Biochemist: The starting design is a nanobody against a transcription regulator, an Rrf2-like protein, or possibly one domain of it.

The target sequence is MVRTLKDAIILSEIKETPKTSEQIAESMRISKPHVTKSLSAMKKSGLVRGRGTYIITSKGRTHFDNTLRKIDGRP

The nanobody sequence is QVQLAESGGGLVQPGGSLRLSCSASGGTGRILLMGWYRQAPGKQRELVASIIGRRGSNTNYADSVKGRFTISRDNVEKRVYLEMNNLKPEDTAVYYCNAFAGGKLYWGQGTQVTVSS

The predicted pose of the binder on its target:
């Protein structure tokens, strides 16, 4: 489900510390609606949990690591 | 469209150090992630280090380089560095800079690092 670098970057924001969608959006300098949509999808996939303040799950940590390792980069 | 240029590669003896630099140009959007990947002949491209966001503290490293390599970013400019210390022959590879901006991932052309006696 969650397969983009954008989602991995959102996960990285809460890797160490729970954050709100406002805090993530401000840190990444992207729109809050965009962040909220991504977090909702990741919550459905079990990568994050929480309401208002989001916490990364162990599945989320694994997904983040795999996304960085397996970046398809051939131009 | 973002264009990336790597520099700082070269030939170095085992135990030596190199500092790679990568500059981004051509884009006006925010760069959310910059990183370094490497590819040795006959092997798949692998993560070396990445730095995420505008602060320099959200860093990630491959286990094989932890404690030896340091990624850093100029928070004002679109530039990333890789400080490589205690280099080993297995670090020999083409090193590629990348950047994620505007929903797209961009790659540089690569710089060769060779660690050999």
């Amino acid at each position: 489900m969650v397969r983009t670098l954008k989602d991995a970057i959102i996960l990285s924001e809460i890797k160490e510390t729970p954050k709100t969608s406002e805090q993530i959006a401000e840190s990444m300098r992207i729109s809050k609606p965009h962040v909220t949509k991504s977090l909702s999808a990741m919550k459905k996939s079990g990568l994050v949990r929480g309401r208002g303040t989001y916490i990364i799950t162990s599945k989320g940590r694994t997904h983040f690591d795999n996304t960085l390792r397996k970046i398809d980069g051939r131009p | 469209q973002v264009q990336l240029a790597e520099s700082g590669g070269g030939l170095v003896q085992p135990g030596g150090s190199l500092r790679l630099s990568c500059s981004a140009s051509g884009g006006t959007g925010r760069i959310l992630l910059m990183g370094w990947y490497r590819q040795a002949p006959g092997k798949q491209r692998e993560l070396v280090a990445s730095i995420i966001g505008r602060r320099g503290s959200n860093t990630n490293y491959a286990d094989s380089v932890k404690g030896r390599f340091t990624i850093s970013r100029d928070n004002v400019e679109k530039r990333v560095y890789l400080e490589m210390n205690n280099l080993k022959p297995e670090d020999t590879a083409v090193y590629y800079c990348n950047a994620f901006a505007g929903g797209k991932l961009y790659w540089g052309q690569g710089t060769q690092v060779t660690v050999s006696s």

How does it sit?

Structural biologist: The structures are models, and every change in binding is calculated, not measured. Numbering is sequential along each chain, with no antibody scheme. The binder's L32 and L33 in CDR1, I52 in CDR2 and F100 in CDR3 gather around I9 on a target helix. Its framework covers the target's F64, L68 and I71. At the edges, binder N58 and N60 hydrogen-bond to target S12 and K15, respectively, while binder R30 and R54 lie near target R29. Each candidate is compared with the reference, the best design so far.

Biochemist: What does L105F in CDR3 do?

Structural biologist: Predicted affinity is much lower. The leucine packs against the target's L5 and I71, and with phenylalanine the model finds no reliable pose. The rigid ring may not fit between them.

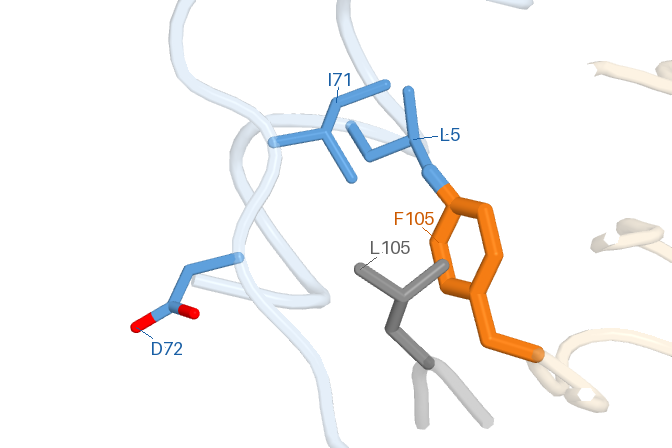
L105F near target L5, I71 and D72, with the old side chain gray, the new one orange and target residues blue. In every panel, a dashed line is a polar contact in that particular model; some don't hold up in repeat predictions, and the text doesn't count them.

Biochemist: And N58R, in CDR2?

Structural biologist: It is expected to hurt. Asparagine hydrogen-bonds to target S12, whereas the arginine candidate cannot be placed with confidence. A long, positive side chain may sit poorly near target K15.

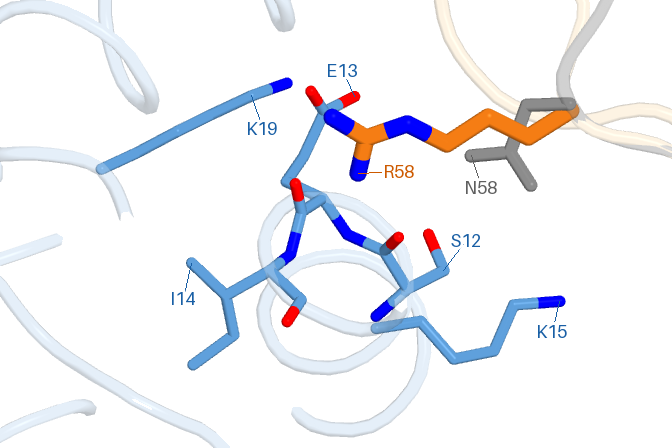
N58R laid onto the reference pose, with target S12, E13 and K15.

Biochemist: What about F100I?

Structural biologist: The calculation strongly disfavors it. This CDR3 ring lies across the target's L5, K6 and I9, and isoleucine leaves the pose uncertain. Hydrophobicity alone seems insufficient without the ring's breadth.

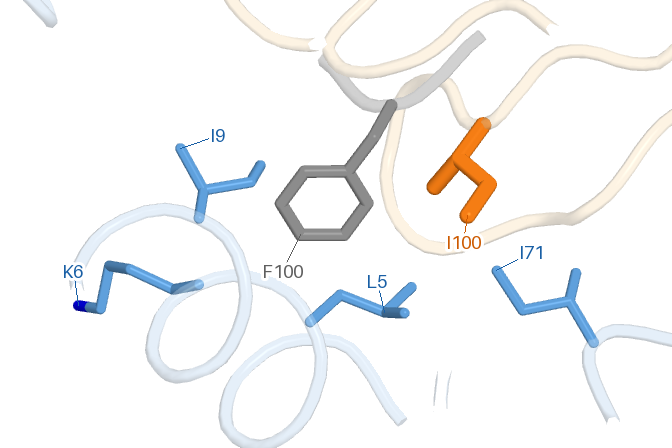
F100I beside target L5, K6 and I9.

Biochemist: How does R54K in CDR2 fare?

Structural biologist: Predicted affinity is essentially unchanged. Arginine sits near the like charge of target R29, while lysine makes no lasting contact, and binder F100 picks up target V2. Arginine stays.

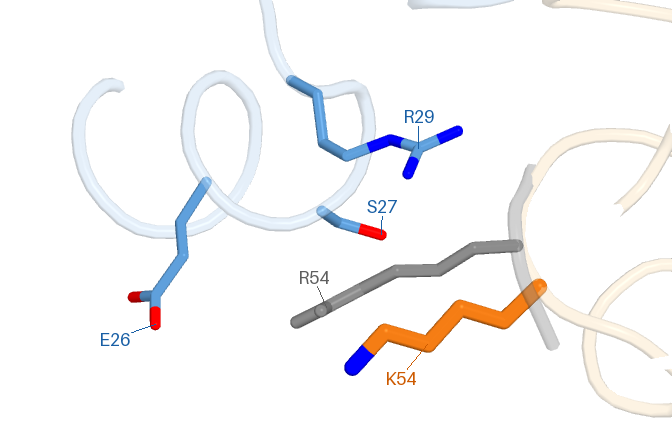
R54K with target E26, S27 and R29.

Biochemist: What happens with R30E in CDR1?

Structural biologist: The calculation is indifferent. Glutamate keeps the packing against target R29 and turns a like-charge pairing into a salt bridge. The contacts don't explain why that brings no gain, and it is not kept.

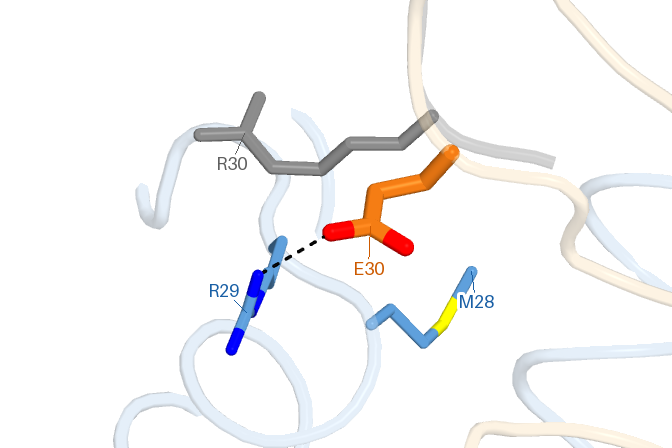
R30E next to target M28 and R29.

Biochemist: And L33N, in the same loop?

Structural biologist: That is expected to hurt badly. Leucine rests on target I9, and asparagine gives no dependable pose. An amide probably finds little to hydrogen-bond with on that nonpolar surface.

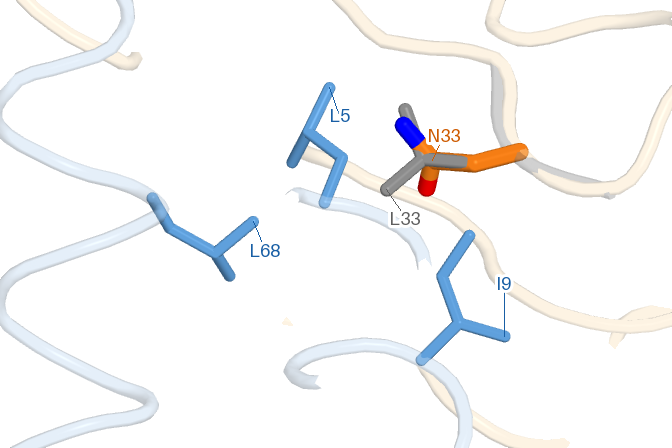
L33N superimposed on the reference pose, with target L5, I9 and L68.

Biochemist: What does F100E give?

Structural biologist: Lower predicted affinity, with an unresolved pose. Glutamate could in principle pair with target K6, but it is presumably a poor replacement for a ring that also covers L5 and I9.

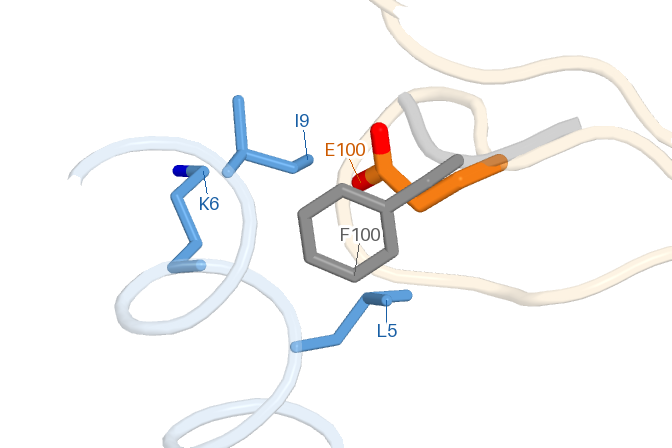
F100E among target L5, K6 and I9.

Biochemist: How about G103D in CDR3?

Structural biologist: It is favored by the calculation. Glycine has no consistent contact, while aspartate forms a salt bridge with target K6. That seems to outweigh binder L105 losing its packing on target L5. The G103D candidate becomes the reference.

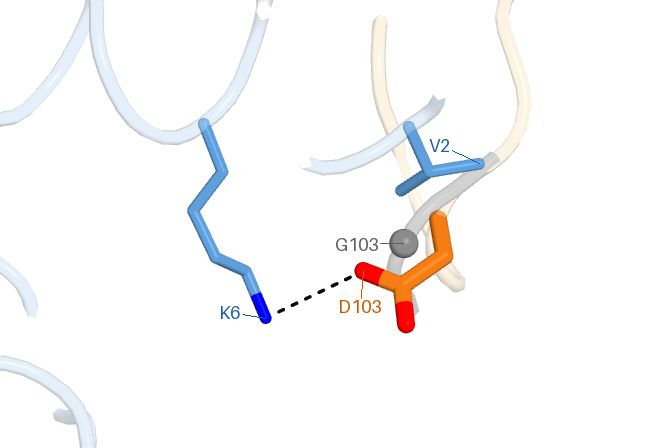
G103D near target V2 and K6.

Biochemist: What of L32Y in CDR1?

Structural biologist: Predicted affinity drops. Leucine packs against the target's I9 and M28, and with tyrosine the placement is uncertain. An aromatic ring may be the wrong shape for that space.

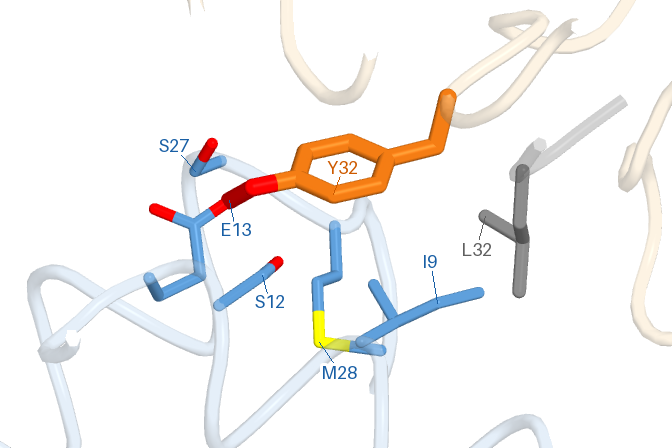
L32Y with target I9, S27 and M28.

Biochemist: And N58D?

Structural biologist: On this reference it is strongly disfavored. Asparagine hydrogen-bonds to target S12, and the aspartate candidate has no trustworthy pose. The contacts give no reason, since aspartate is similar in size and can also accept hydrogen bonds.

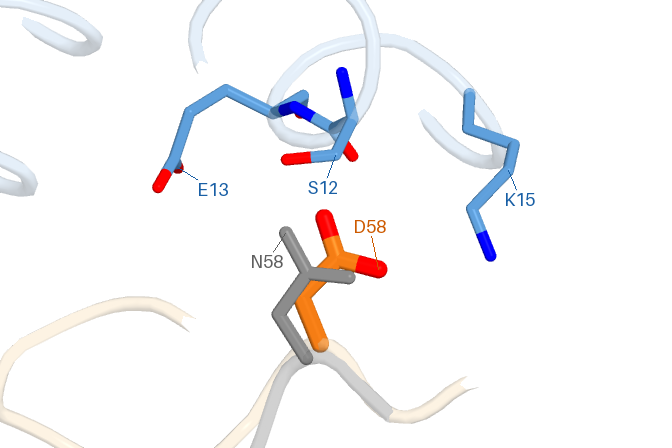
N58D overlaid on the reference pose, with target S12, E13 and K15.

Biochemist: What does R30D do?

Structural biologist: Predicted affinity is higher. Where arginine only packs against target R29, aspartate makes a salt bridge with it. Glutamate makes that bridge too, without benefit, so the shorter side chain may matter, though the two are judged against different references. The reference now carries R30D/G103D.

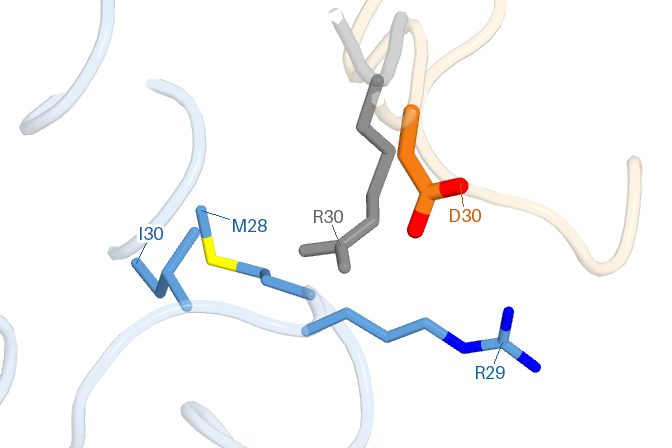
R30D beside target M28, R29 and I30.

Biochemist: How does L33Y come out?

Structural biologist: The calculation disfavors it. Tyrosine keeps leucine's contact with target I9 and reaches L68 and I71 as well. Binder I52 gains target S12, while binder D103 loses target V2. Touching more is not enough here, perhaps because the ring nudges its neighbors.

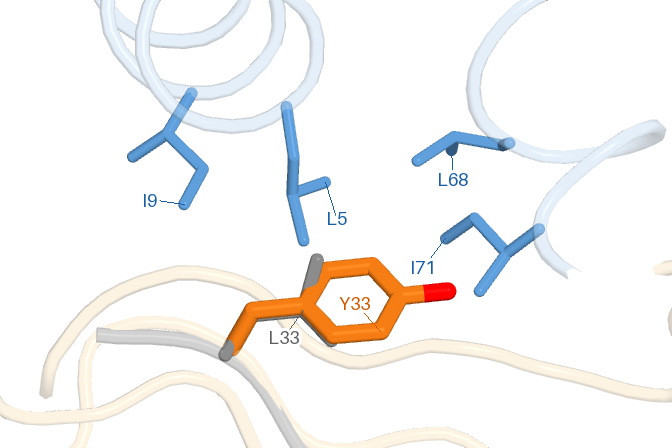
L33Y with target I9, L68 and I71.

Biochemist: And S50N in CDR2?

Structural biologist: It is expected to hurt. Serine and asparagine both just graze target L68, but binder F100 loses its contact with target V2. The local contacts offer little explanation.

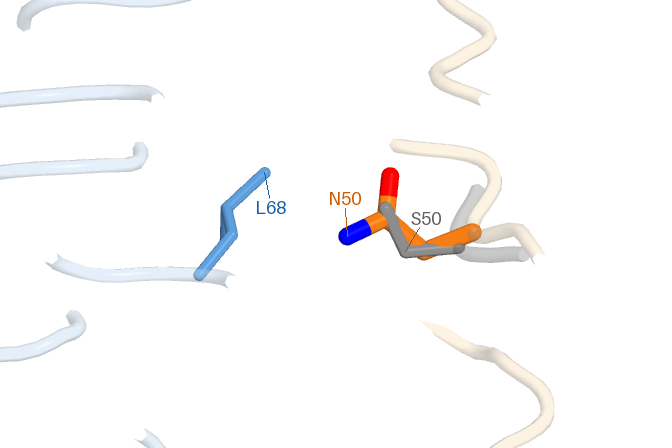
S50N next to target L68.

Biochemist: What about L33I?

Structural biologist: Predicted affinity is lower. Isoleucine still packs on target I9, and binder I52 gains target S12. However, binder L32 leaves target M28, and binder N58 loses its hydrogen bond to S12. Together with asparagine and tyrosine, this suggests the position needs leucine's particular shape.

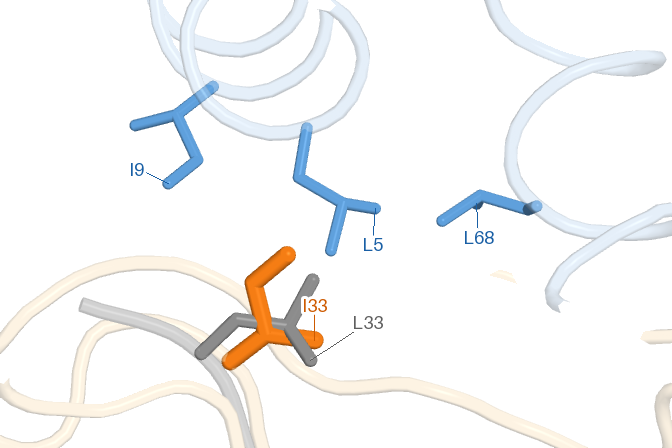
L33I near target L5, I9 and L68.

Biochemist: What does N58D do on the present reference?

Structural biologist: Here predicted affinity is much higher. Asparagine hydrogen-bonds to the target's S12 and K15 in this reference, and aspartate keeps the S12 bond while forming a salt bridge with K15. Binder I52 adds packing on target S12 and L68, and binder R54 hydrogen-bonds to the backbone of target S27, although binder D103 loses target V2.

Only R30D separates this candidate from the earlier N58D one. It may help settle a pose in which the new bridge can form, but the reversal could also reflect uncertainty in the modelling. The reference becomes R30D/N58D/G103D.

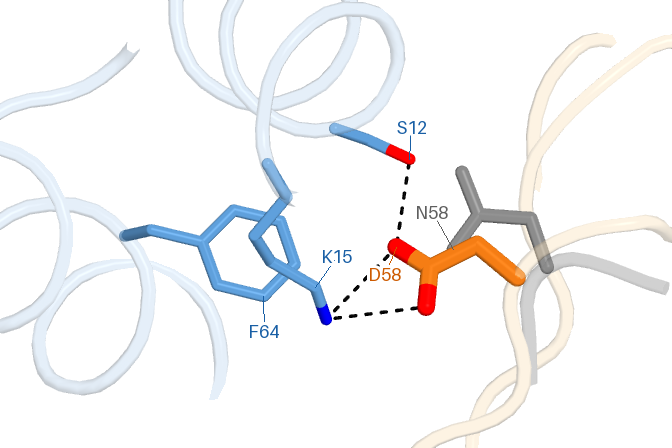
N58D with target S12, K15 and F64.

Biochemist: And D103K?

Structural biologist: It is expected to hurt considerably. Aspartate packs against target K6 and pairs with its charge, whereas lysine merely brushes target V2. Binder L33 also loses target I9, and binder D58 its bond to target S12. Repulsion from K6 may unsettle the wider interface.

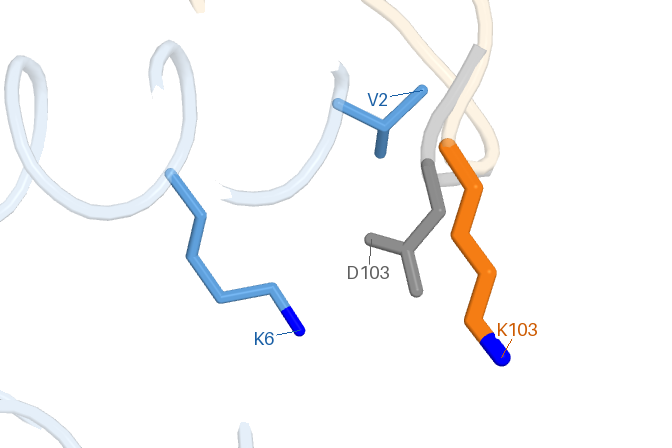
D103K near target V2 and K6.

Biochemist: How does D30P fare?

Structural biologist: The calculation disfavors it. Proline packs against target R29 but gives up the salt bridge, and new packing of binder R45 on target G73 apparently doesn't compensate. Proline may also constrain the loop.

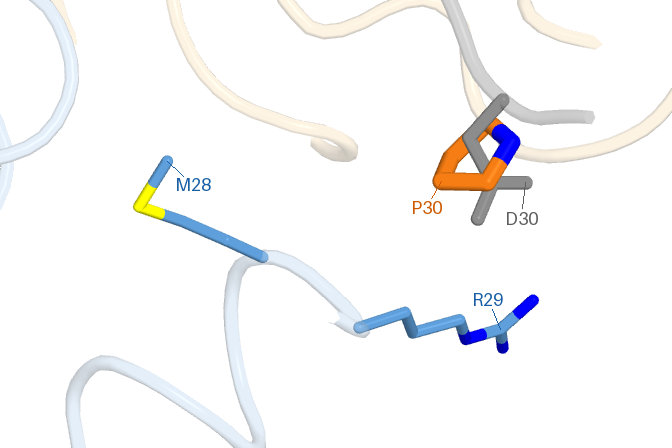
D30P beside target M28 and R29.

Biochemist: What happens with D103N?

Structural biologist: Predicted affinity falls sharply, and the pose becomes unreliable. Asparagine is about the size of aspartate but cannot make its salt bridge to target K6. Taken with glycine and lysine, that points to the negative charge as what counts.

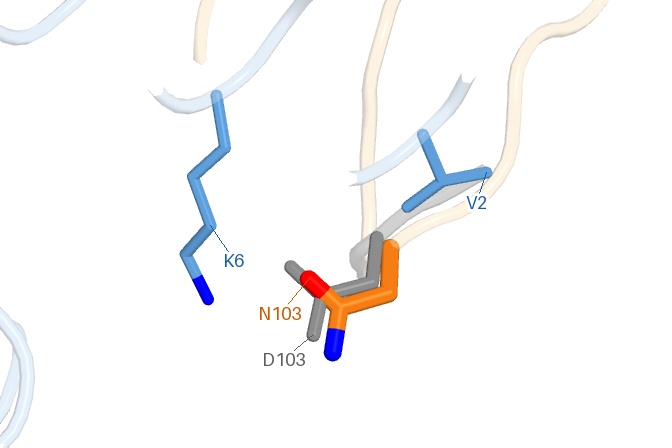
D103N placed on the reference pose, with target V2 and K6.

Biochemist: And L32W?

Structural biologist: It is strongly disfavored by the calculation. Tryptophan touches the target's I9 and M28, as leucine does, but the binder's neighboring L33 loses I9. As with tyrosine, the ring is probably too bulky.

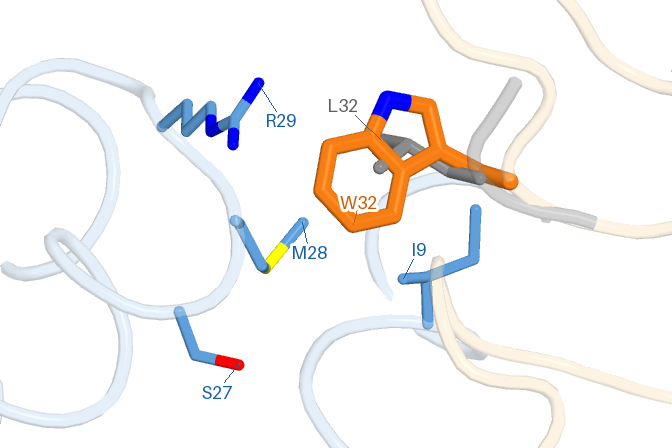
L32W with target I9, S27, M28 and R29.

Biochemist: Which design comes out best overall?

Structural biologist: The one carrying R30D/N58D/G103D, with a confidently modelled interface and much higher predicted affinity than the start.

Its sequence is QVQLAESGGGLVQPGGSLRLSCSASGGTGDILLMGWYRQAPGKQRELVASIIGRRGSDTNYADSVKGRFTISRDNVEKRVYLEMNNLKPEDTAVYYCNAFAGDKLYWGQGTQVTVSS

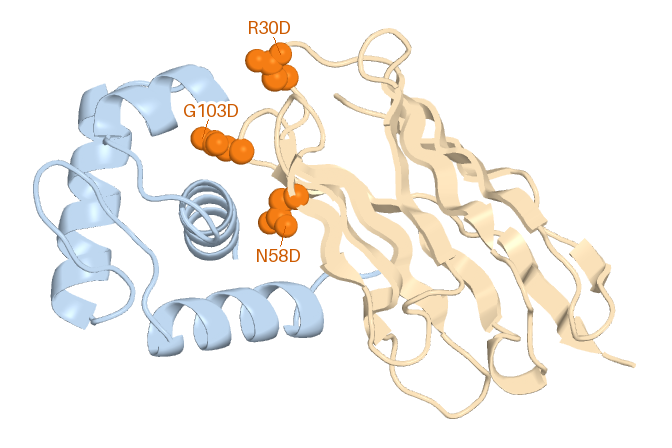
The whole final complex, with the target pale blue, the binder pale orange and the side chains that differ from the start as orange spheres.

Biochemist: So what does this target want from a binder?

Structural biologist: The predictions favor a closely fitted hydrophobic center with acidic residues around it. In the center, that means leucines at binder 32 and 33 against target I9, phenylalanine at 100 across target V2, L5, K6 and I9, and leucine at 105 by target L5. Binder I52 and the framework's Y37, R45, L47, N60 and W107 cover the target's stretch from F64 to P75, though no substitution probes them.

Around that center, the calculation favors aspartates at binder 30, 58 and 103, facing target R29, K15 and K6, respectively. The one at 58 is favored only with D30 already present. It disfavors the aromatic replacements at 32, 33 and 105, even isoleucine at 33, losing the ring at 100, and asparagine for serine at 50. It also argues against polar side chains in the center, positive charge at 58 or 103, and neutral replacements for the aspartates at 30 and 103.